# Minibinder mutations against a bacterial TPM domain-containing protein

The target is a bacterial TPM domain-containing protein, and the sequence used may be a single domain of it.

Target sequence: MKTYNDALNFLTSDQRNEIADAISKAETITSGEIRVLVVAASSVLPKFSKKDQKEALRRRAIKEFSNLGIQNTEDKTGVLLMVSIEERMVQVLAGNGINSVVPENTWPAMVHHITEGIKAGNPAQGIKVAVDEIGKMLSEKFPIKPDDSNELSNAVVIKGRW

Its site combines an exposed strand edge, an adjoining hydrophobic surface, and a loop leading into a highly charged helix. The binder is a 91-residue minibinder.

Starting sequence: NDDEEEEEYKKMAKELIEELPVDDDDIKKFLEDLVKIPNIPNVKTVSIFWDDDDDDDDDDVDDDDDDSEDNKKFFKSIVKYLKEYKKELNQ

Folding the sequences together gives this model.
């Protein structure tokens, strides 16, 4: 079974800092919020197949999206990139404010950057590419406002099994 | 009619979760949280498994876009799981 330490060690400390820096850079040009979450496991239901777990895992991701406060932005312009280690799954969650203005193929492409990075043995690079592209896209539709706070944490969030 | 079926399965799932023993509280708490999460049509999700031998992108990259059929499917699968799990608990 995967533990908190497996999620923590999925990326090196330097790689987590690089991702946080990429998020910080993206948030200098957009009012949107980008968060990255790595969890040891998103489900505790061992008898579900991966495909049967898809809807359960979607709902767990929605809970994490809400718990991180991403949807509390006034424009509903938050994006969560979530990696579930035991399920070997990547998810993107995007608020309605973004989805009404982006092409339908946007989010699959972002997730594919990450899954291809993982397959190539370089998950941090896949995540950074996705963050950079999300930031550029968000900056076109939701440019940064002059009074935006810089107190937001951009650290990669690490969680255990539940 | 689909809304009525979804609510029936949701009620069944809630009853089965309440009957779970407190000693196995990780599963119970997870399921209680999971069934309480509303269908949020304003959040789009995409989920992809990176090591699935079935690389059919149609299954993995299809965004269901808040389809109520998916909610009904979810609650049906939870009810099925809980009936099997409770059967194991009773031996």
């Amino acid at each position: 079974m995967k533990t908190y330490n497996d999620a923590l060690n999925f990326l090196t400390s330097d790689q987590r800092n690089e991702i946080a820096d990429a998020i910080s850079k993206a948030e200098t040009i957009t009012s949107g919020e980008i968060r990255v979450l790595v969890v040891a496991a998103s489900s505790v239901l061992p008898k579900f197949s991966k495909k049967d777990q898809k809807e359960a895992l979607r709902r767990r991701a929605i809970k994490e999206f809400s718990n991180l406060g991403i949807q509390n932005t006034e424009d509903k312009t938050g994006v969560l990139l979530m990696v579930s280690i035991e399920e070997r799954m990547v998810q993107v969650l995007a608020g309605n404010g973004i989805n009404s203005v982006v092409p339908e193929n946007t989010w699959p492409a972002m997730v594919h950057h990450i899954t291809e990075g993982i397959k190539a043995g370089n998950p941090a690079q896949g995540i950074k590419v996705a963050v950079d592209e999300i930031g550029k896209m968000l900056s076109e539709k939701f440019p940064i406002k002059p009074d935006d706070s810089n107190e937001l944490s951009n650290a990669v969030v690490i969680k255990g099994r539940w | 009619n689909d809304d009525e079926e979804e609510e029936e399965y949701k009620k069944m799932a809630k009853e089965l979760i309440e009957e779970l023993p407190v000693d196995d509280d990780d599963i119970k708490k997870f399921l209680e949280d999971l069934v309480k999460i509303p269908n949020i049509p304003n959040v789009k999700t995409v989920s992809i498994f990176w090591d699935d031998d079935d690389d059919d992108d149609d299954d993995d990259v299809d965004d269901d876009d808040d389809d109520s059929e998916d909610n009904k499917k979810f609650f049906k699968s939870i009810v099925k799981y809980l009936k099997e799990y409770k059967k194991e608990l009773n031996q």

Binder residues K44 to W50 run along the target's strand edge, R88 to A94. Binder helices 2 and 4 cover the target's loop, around L45, and its charged helix, around R59. All structures and outcomes here are computed predictions, with no experiment to confirm them.

Each mutant is compared with the parent sequence, the best design up to that point. Mutated residues belong to the binder, and the partners they contact belong to the target.

## T45S and S77W

T45 rests on target R58 and L93, while S77 in helix 4 only grazes F48. The modelled interaction gets much stronger, and both mutations enter the parent sequence.

S45 keeps the same partners. W77 spreads across target L45, D52, E55 and A56 and hydrogen bonds to D52. Its broad indole ring probably fills space that serine leaves empty, although neither mutation is tested alone.

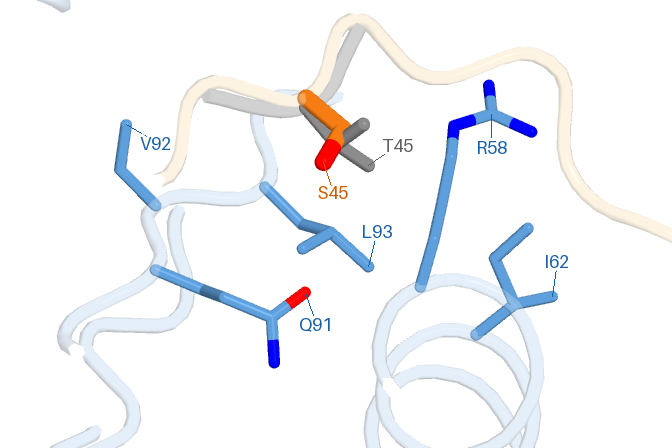
T45S near target R58 and L93, with the old side chain gray, the new one orange and target residues blue. Dashes in these pictures mark polar contacts in a single prediction; the text goes by what most predictions agree on, which may be fewer bonds.

## I37Y, W50Y, F74Y and W77H

I37 touches target R59 and K63, F74 touches R59, W50 sits among V83, I85, V90 and I118, and W77 covers the patch around D52. This mutant has a much weaker modelled interaction.

Y37 has no stable contact, Y50 loses I85, Y74 shifts to E55, and H77 keeps only the hydrogen bond. Reduced nonpolar coverage at several positions is the likely cause.

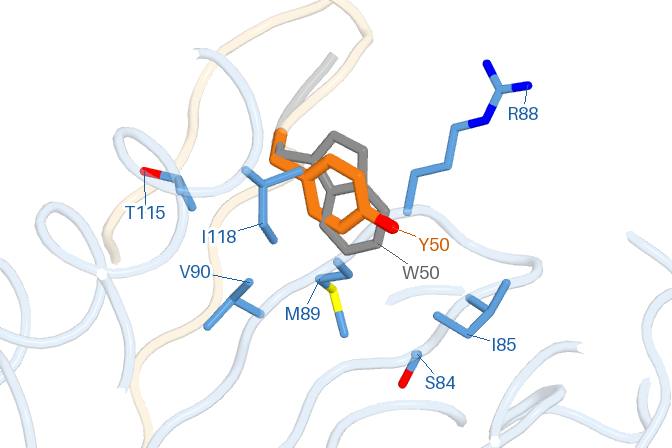
W50Y beside target I85, V90, T115 and I118.

## K44E and S47K

K44 pairs with the backbone of target A94 and touches N99 and W107, while S47 meets M89 and Q91. With both replaced, the modelled interaction gets weaker.

The new residues keep those partners, so local contacts do not explain the result. The altered charges may matter, as may the loss of the salt bridge between binder D33 and target K63.

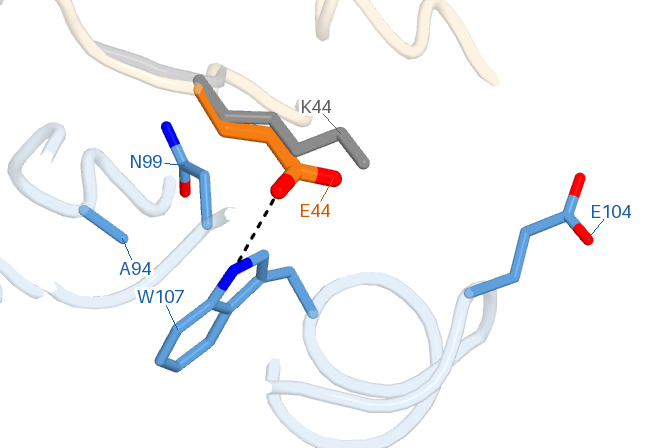
K44E with target A94, N99, E104 and W107.

## S47T, D64E, W77L and E84Y

S47 lies against target M89 and Q91, D64 has no stable partner, W77 bonds to D52, and E84 touches F48. The result is a far weaker modelled interaction.

T47 gains a hydrogen bond to Q91, E64 stays free, and Y84 leaves F48. L77 contacts L45, F48, D52 and A56 but cannot make the side-chain hydrogen bond, which suggests that hydrophobicity alone may not replace tryptophan.

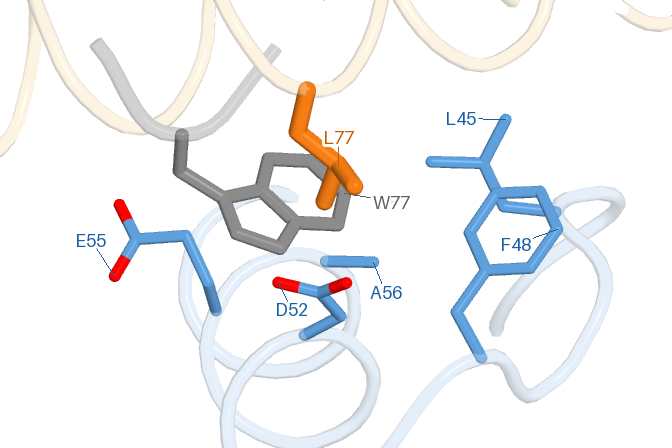
W77L among target L45, F48, D52, E55 and A56.

## N42P and W77S

N42 hydrogen bonds to target N96, in part through its backbone, and W77 covers L45, D52, E55 and A56. The modelled interaction weakens sharply.

P42, which has no backbone NH, touches N96 without bonding to it. S77 bonds to D52 but loses the ring's packing. Either loss could be responsible.

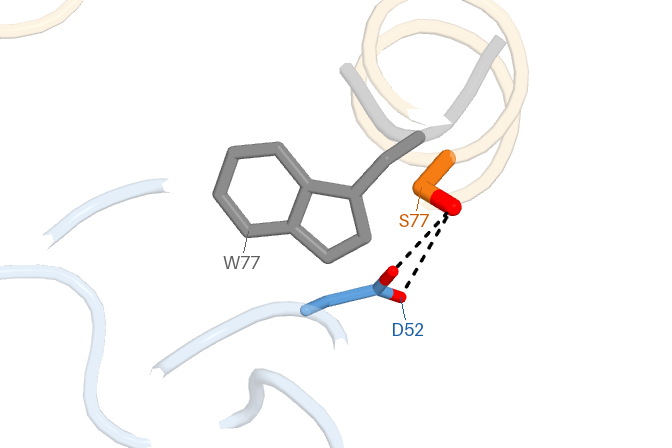
W77S beside target D52, with the old binder overlaid on the new pose.

## D26R, D33M, I37T and D57N

D26 brushes target V44 and W162, D33 forms a salt bridge with K63 and a hydrogen bond with W162, I37 lies on R59 and K63, and D57 grazes K50. Here the modelled interaction gets stronger, so the parent sequence takes all four mutations.

R26 bonds to the backbone of W162, and M33 lies against K63 and W162. T37 makes a backbone hydrogen bond to R59 and touches I62 and K63, while N57 has no lasting contact. A better fit around the charged helix and W162 is plausible, but no single mutation can be credited.

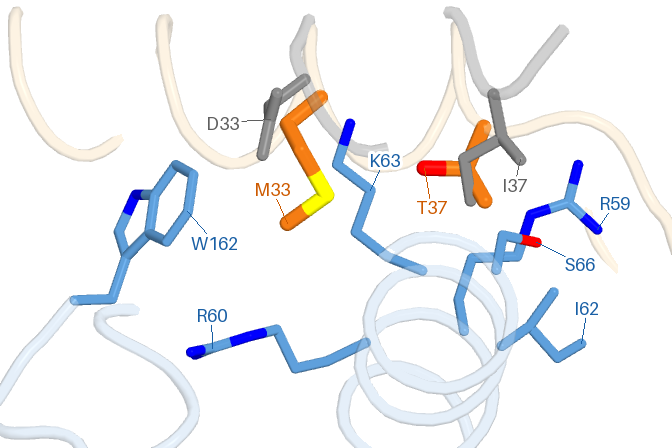
I37T and D33M near target R59, I62, K63 and W162.

## L34V and W77S

L34 rests against target A56 and R59, and W77 against D52, E55 and A56. Shrinking both makes the modelled interaction weaker.

V34 retains only its backbone bond to R59. S77 bonds to D52 and touches F48, but no longer covers E55 or A56. Both side chains seem too short to pack against the target helix.

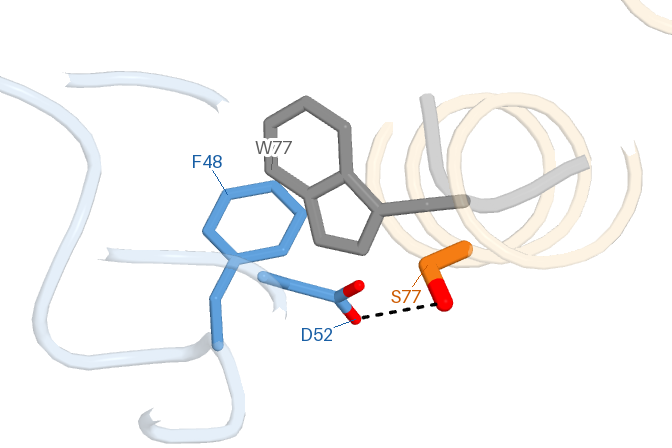
W77S with target F48 and D52, the old binder superimposed on the new pose.

## L34R and V46A

L34 contacts target A56 and R59, while V46 pairs with V92 and nestles against W107, P108 and V111. The modelled interaction becomes much weaker.

The binder cannot be placed reliably, so its new contacts are unknown. Arginine may be repelled by target R59, and alanine may leave a hydrophobic gap.

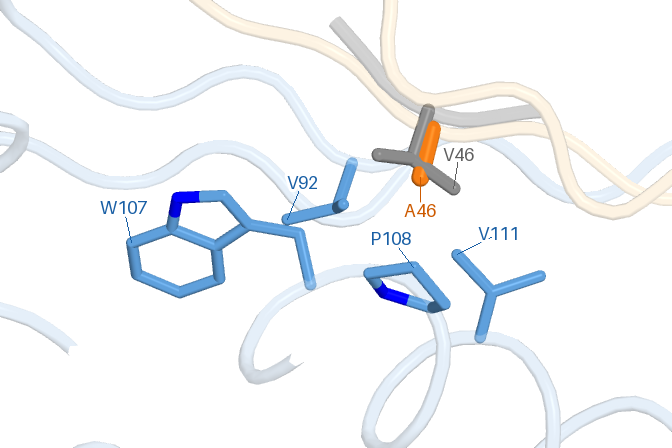
V46A with target V92, W107, P108 and V111.

## W50A, W77R, Y81I and E84Y

W50 occupies the target's hydrophobic surface around V90, and W77 covers D52, E55 and A56. Y81 touches L45, P46, F48 and D52 and bonds to the P46 backbone, while E84 meets F48. A large weakening of the modelled interaction follows.

A50 only skims R88, R77 contacts just D52, I81 keeps just F48, and Y84 loses contact. A new salt bridge from R77 to D52 apparently cannot offset so much lost aromatic packing.

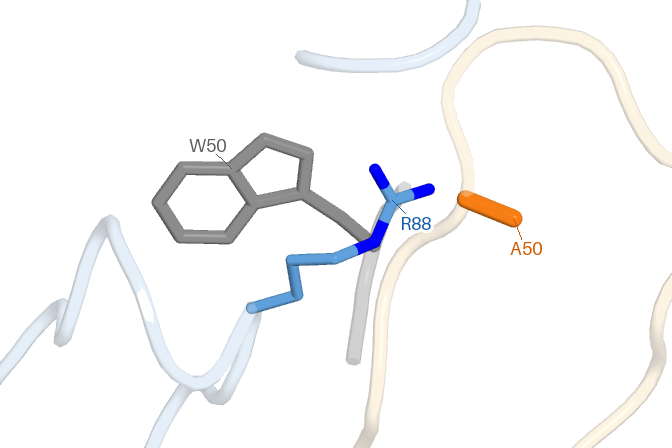
W50A near target R88, with the old binder aligned to the new pose.

## R26L, E69P, W77M and E88M

R26 bonds to the backbone of target W162, E69 grazes R58, W77 lies on the charged helix, and E88 touches F48. Together these mutations leave the modelled interaction far weaker.

L26 meets V44 and W162, P69 has no stable partner, and M88 moves to K47. M77 trades the helix and the D52 bond for F48, a likely contributor to the decline.

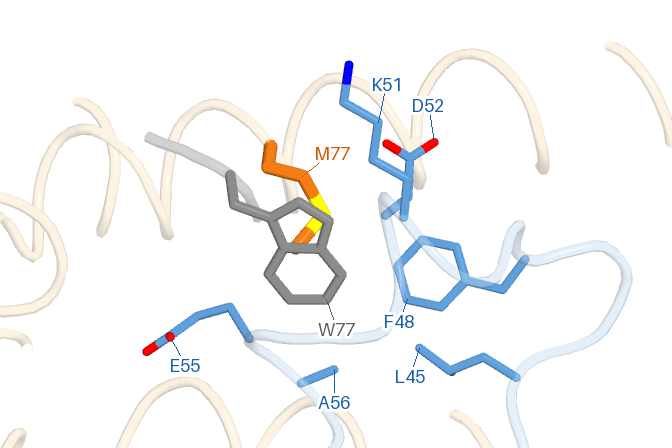
W77M among target F48, D52, E55 and A56.

## S45V and D51E

S45 touches target R58 and L93, and D51 forms a salt bridge with R88. The modelled interaction is essentially unchanged, and the parent sequence stays as it is.

V45 adds contact with I62, and E51 preserves the bridge. Both positions seem to tolerate modest changes in size.

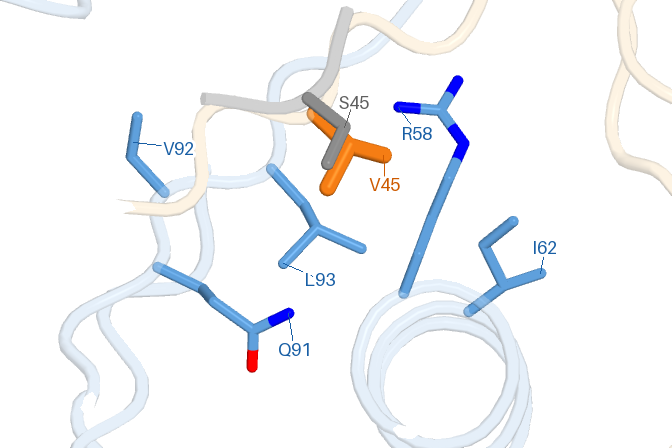
S45V beside target R58, I62 and L93.

## F30T, T37K, V61Y and E88W

F30 spans target S42 to L45 and W162, T37 touches I62 and K63, V61 meets P108, and E88 meets F48. For this set, the modelled interaction gets much weaker.

T30 reaches only L45, K37 keeps only the backbone bond to R59, Y61 loses contact, and W88 stays on F48. Removing the phenyl ring may be costly, as may placing lysine beside a basic surface.

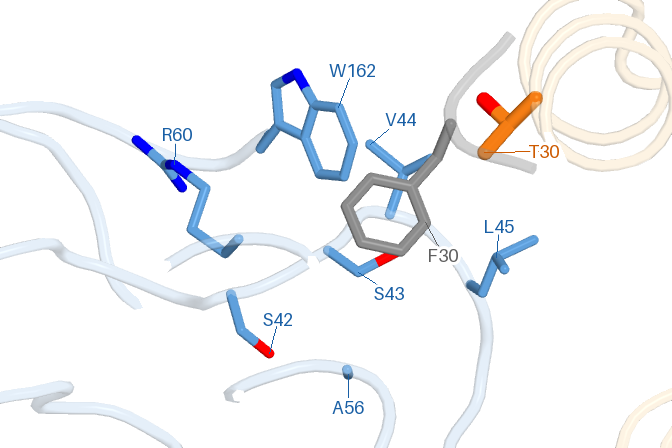
F30T with target S42, S43, V44, L45 and W162.

## F49G and D60T

F49 lies against target K50, Q53, K54 and M89, and D60 forms a salt bridge with K54. The modelled interaction holds about level, and neither mutation is kept.

G49 makes only glancing contacts and T60 no stable ones. The lost interactions largely involve flexible, polar side chains and perhaps contribute little.

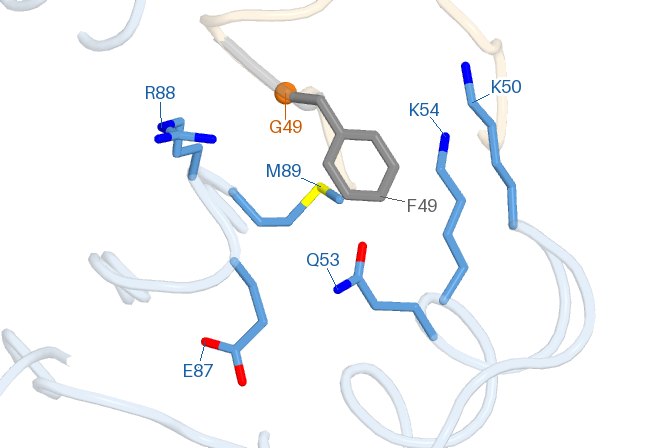
F49G near target K50, Q53, K54 and M89.

## R26E, I48L, N71S and E84K

R26 bonds to target W162, I48 pairs with V90 and touches V111 and T115, N71 bonds to R59, and E84 meets F48. Little changes in the strength of the modelled interaction, so the parent sequence stands.

L48 reproduces the isoleucine contacts, and K84 adds a salt bridge to D52. E26 and S71 lose the hydrogen bonds, which are presumably either minor or offset by that bridge.

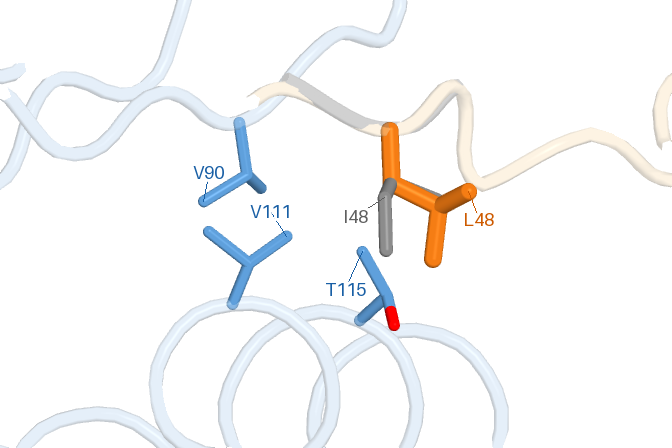
I48L beside target V90, V111 and T115.

## I27V, F30V, D64Y and E69M

I27 touches target P46, F30 covers the adjacent loop residues and W162, D64 is free, and E69 brushes R58. The modelled interaction comes out much weaker.

V27 only skims the loop and V30 retains just L45, while Y64 stays free and M69 reaches R59. Poorer coverage of the target loop is the most plausible explanation.

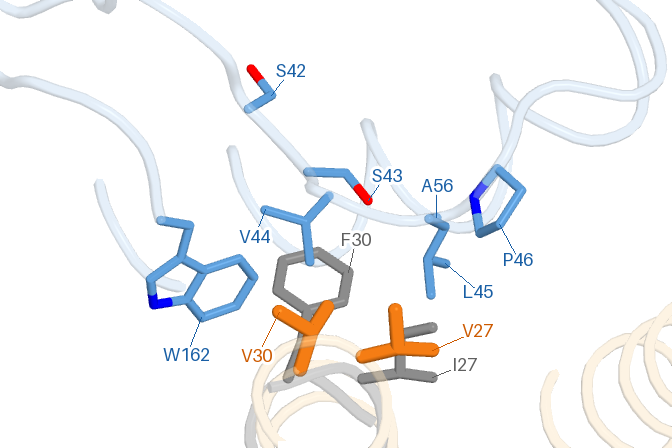
F30V and I27V along target S42 to P46 and W162.

## K44Q and I48A

K44 contacts target N99 and W107, I48 contacts V111 and T115, and their backbones pair with A94 and V90, respectively. The modelled interaction stays about the same, and the mutations are not carried forward.

Q44 adds a hydrogen bond to W107, while A48 gives up its side-chain contacts. Both backbone pairings survive and may matter more here than the side chains do.

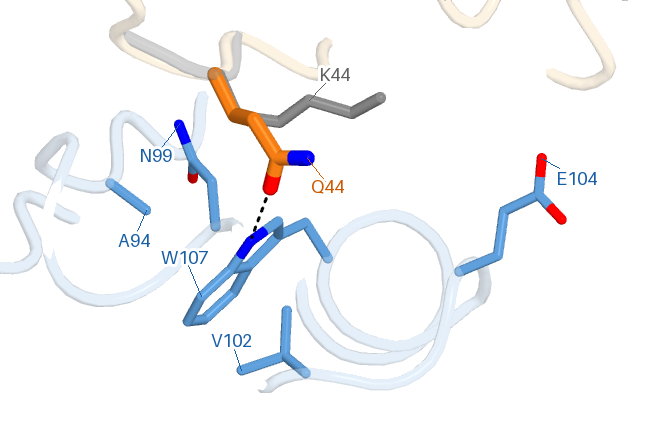
K44Q near target A94, N99 and W107.

## L34D and Y81F

L34 sits on target A56 and R59, and Y81 lies along the loop, bonding to the P46 backbone. This pair makes the modelled interaction far weaker.

The predicted placement is too uncertain to assign contacts. Burying a charge in place of leucine and removing the tyrosine hydroxyl are both possible causes.

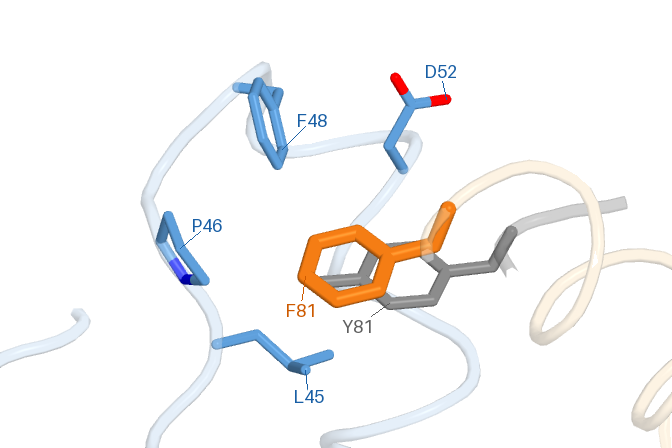
Y81F with target L45, P46, F48 and D52.

## F30L and T37I

F30 covers target S42 to L45 and W162, while T37 touches I62 and K63 and bonds to R59. The modelled interaction weakens greatly.

L30 loses S42 and S43. I37 keeps the backbone bond and K63 but lies on R59 instead of I62. Leucine probably cannot match the ring's reach, though the reversion at position 37 may also contribute.

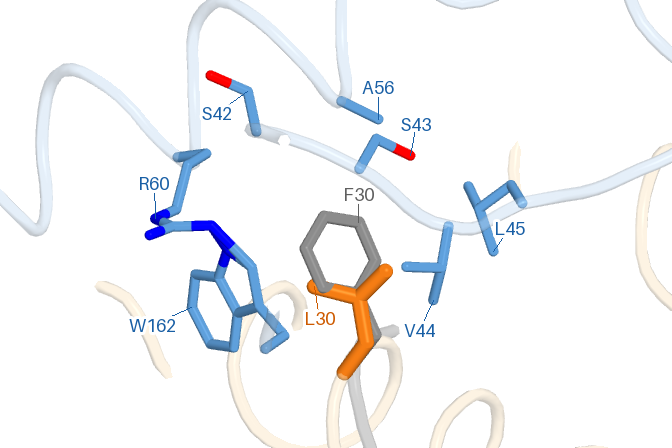
F30L beside target S42, S43, V44, L45 and W162.

## The design with D26R, D33M, I37T, T45S, D57N and S77W

The best design overall carries these six mutations. Its modelled interaction is much stronger than that of the starting sequence, and its interface is predicted with confidence.

Final sequence: NDDEEEEEYKKMAKELIEELPVDDDRIKKFLEMLVKTPNIPNVKSVSIFWDDDDDDNDDDVDDDDDDSEDNKKFFKWIVKYLKEYKKELNQ

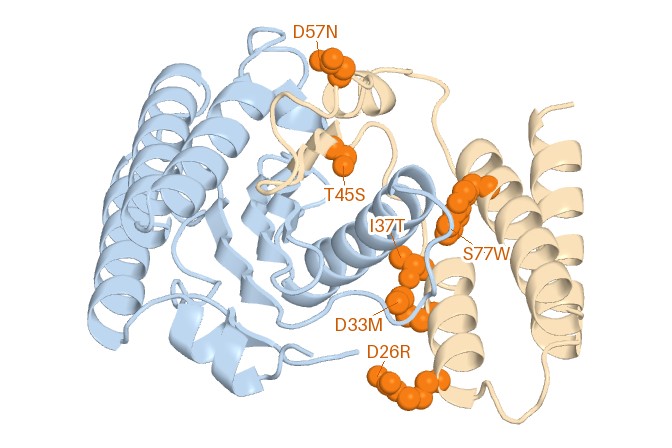
The final complex, with the target pale blue, the binder pale orange and side chains that differ from the start as orange spheres.

## What the predictions favor

Along the target's strand edge, the predictions favor backbone pairing anchored by hydrophobic side chains: binder V46 against target W107, P108 and V111, and binder W50 against V83, I85, V90 and I118. Binder positions 45, 48, 49 and 51 appear more forgiving.

Over the target's loop and charged helix, they favor large aromatics. Binder F30 spans the loop, while W77 and Y81 combine broad packing with hydrogen bonds to target D52 and P46. Leucine suits binder position 34, and M33 and T37 belong to a favorable combination near target K63.

Because mutations always come in groups, these assignments are inferences. The predictions argue against smaller side chains at binder positions 30, 46, 50 and 77, charged or shorter ones at 34, replacing Y81, and combining K44E with S47K. Overall, they appear to favor close nonpolar packing supported by hydrogen bonds over extra salt bridges at the rim.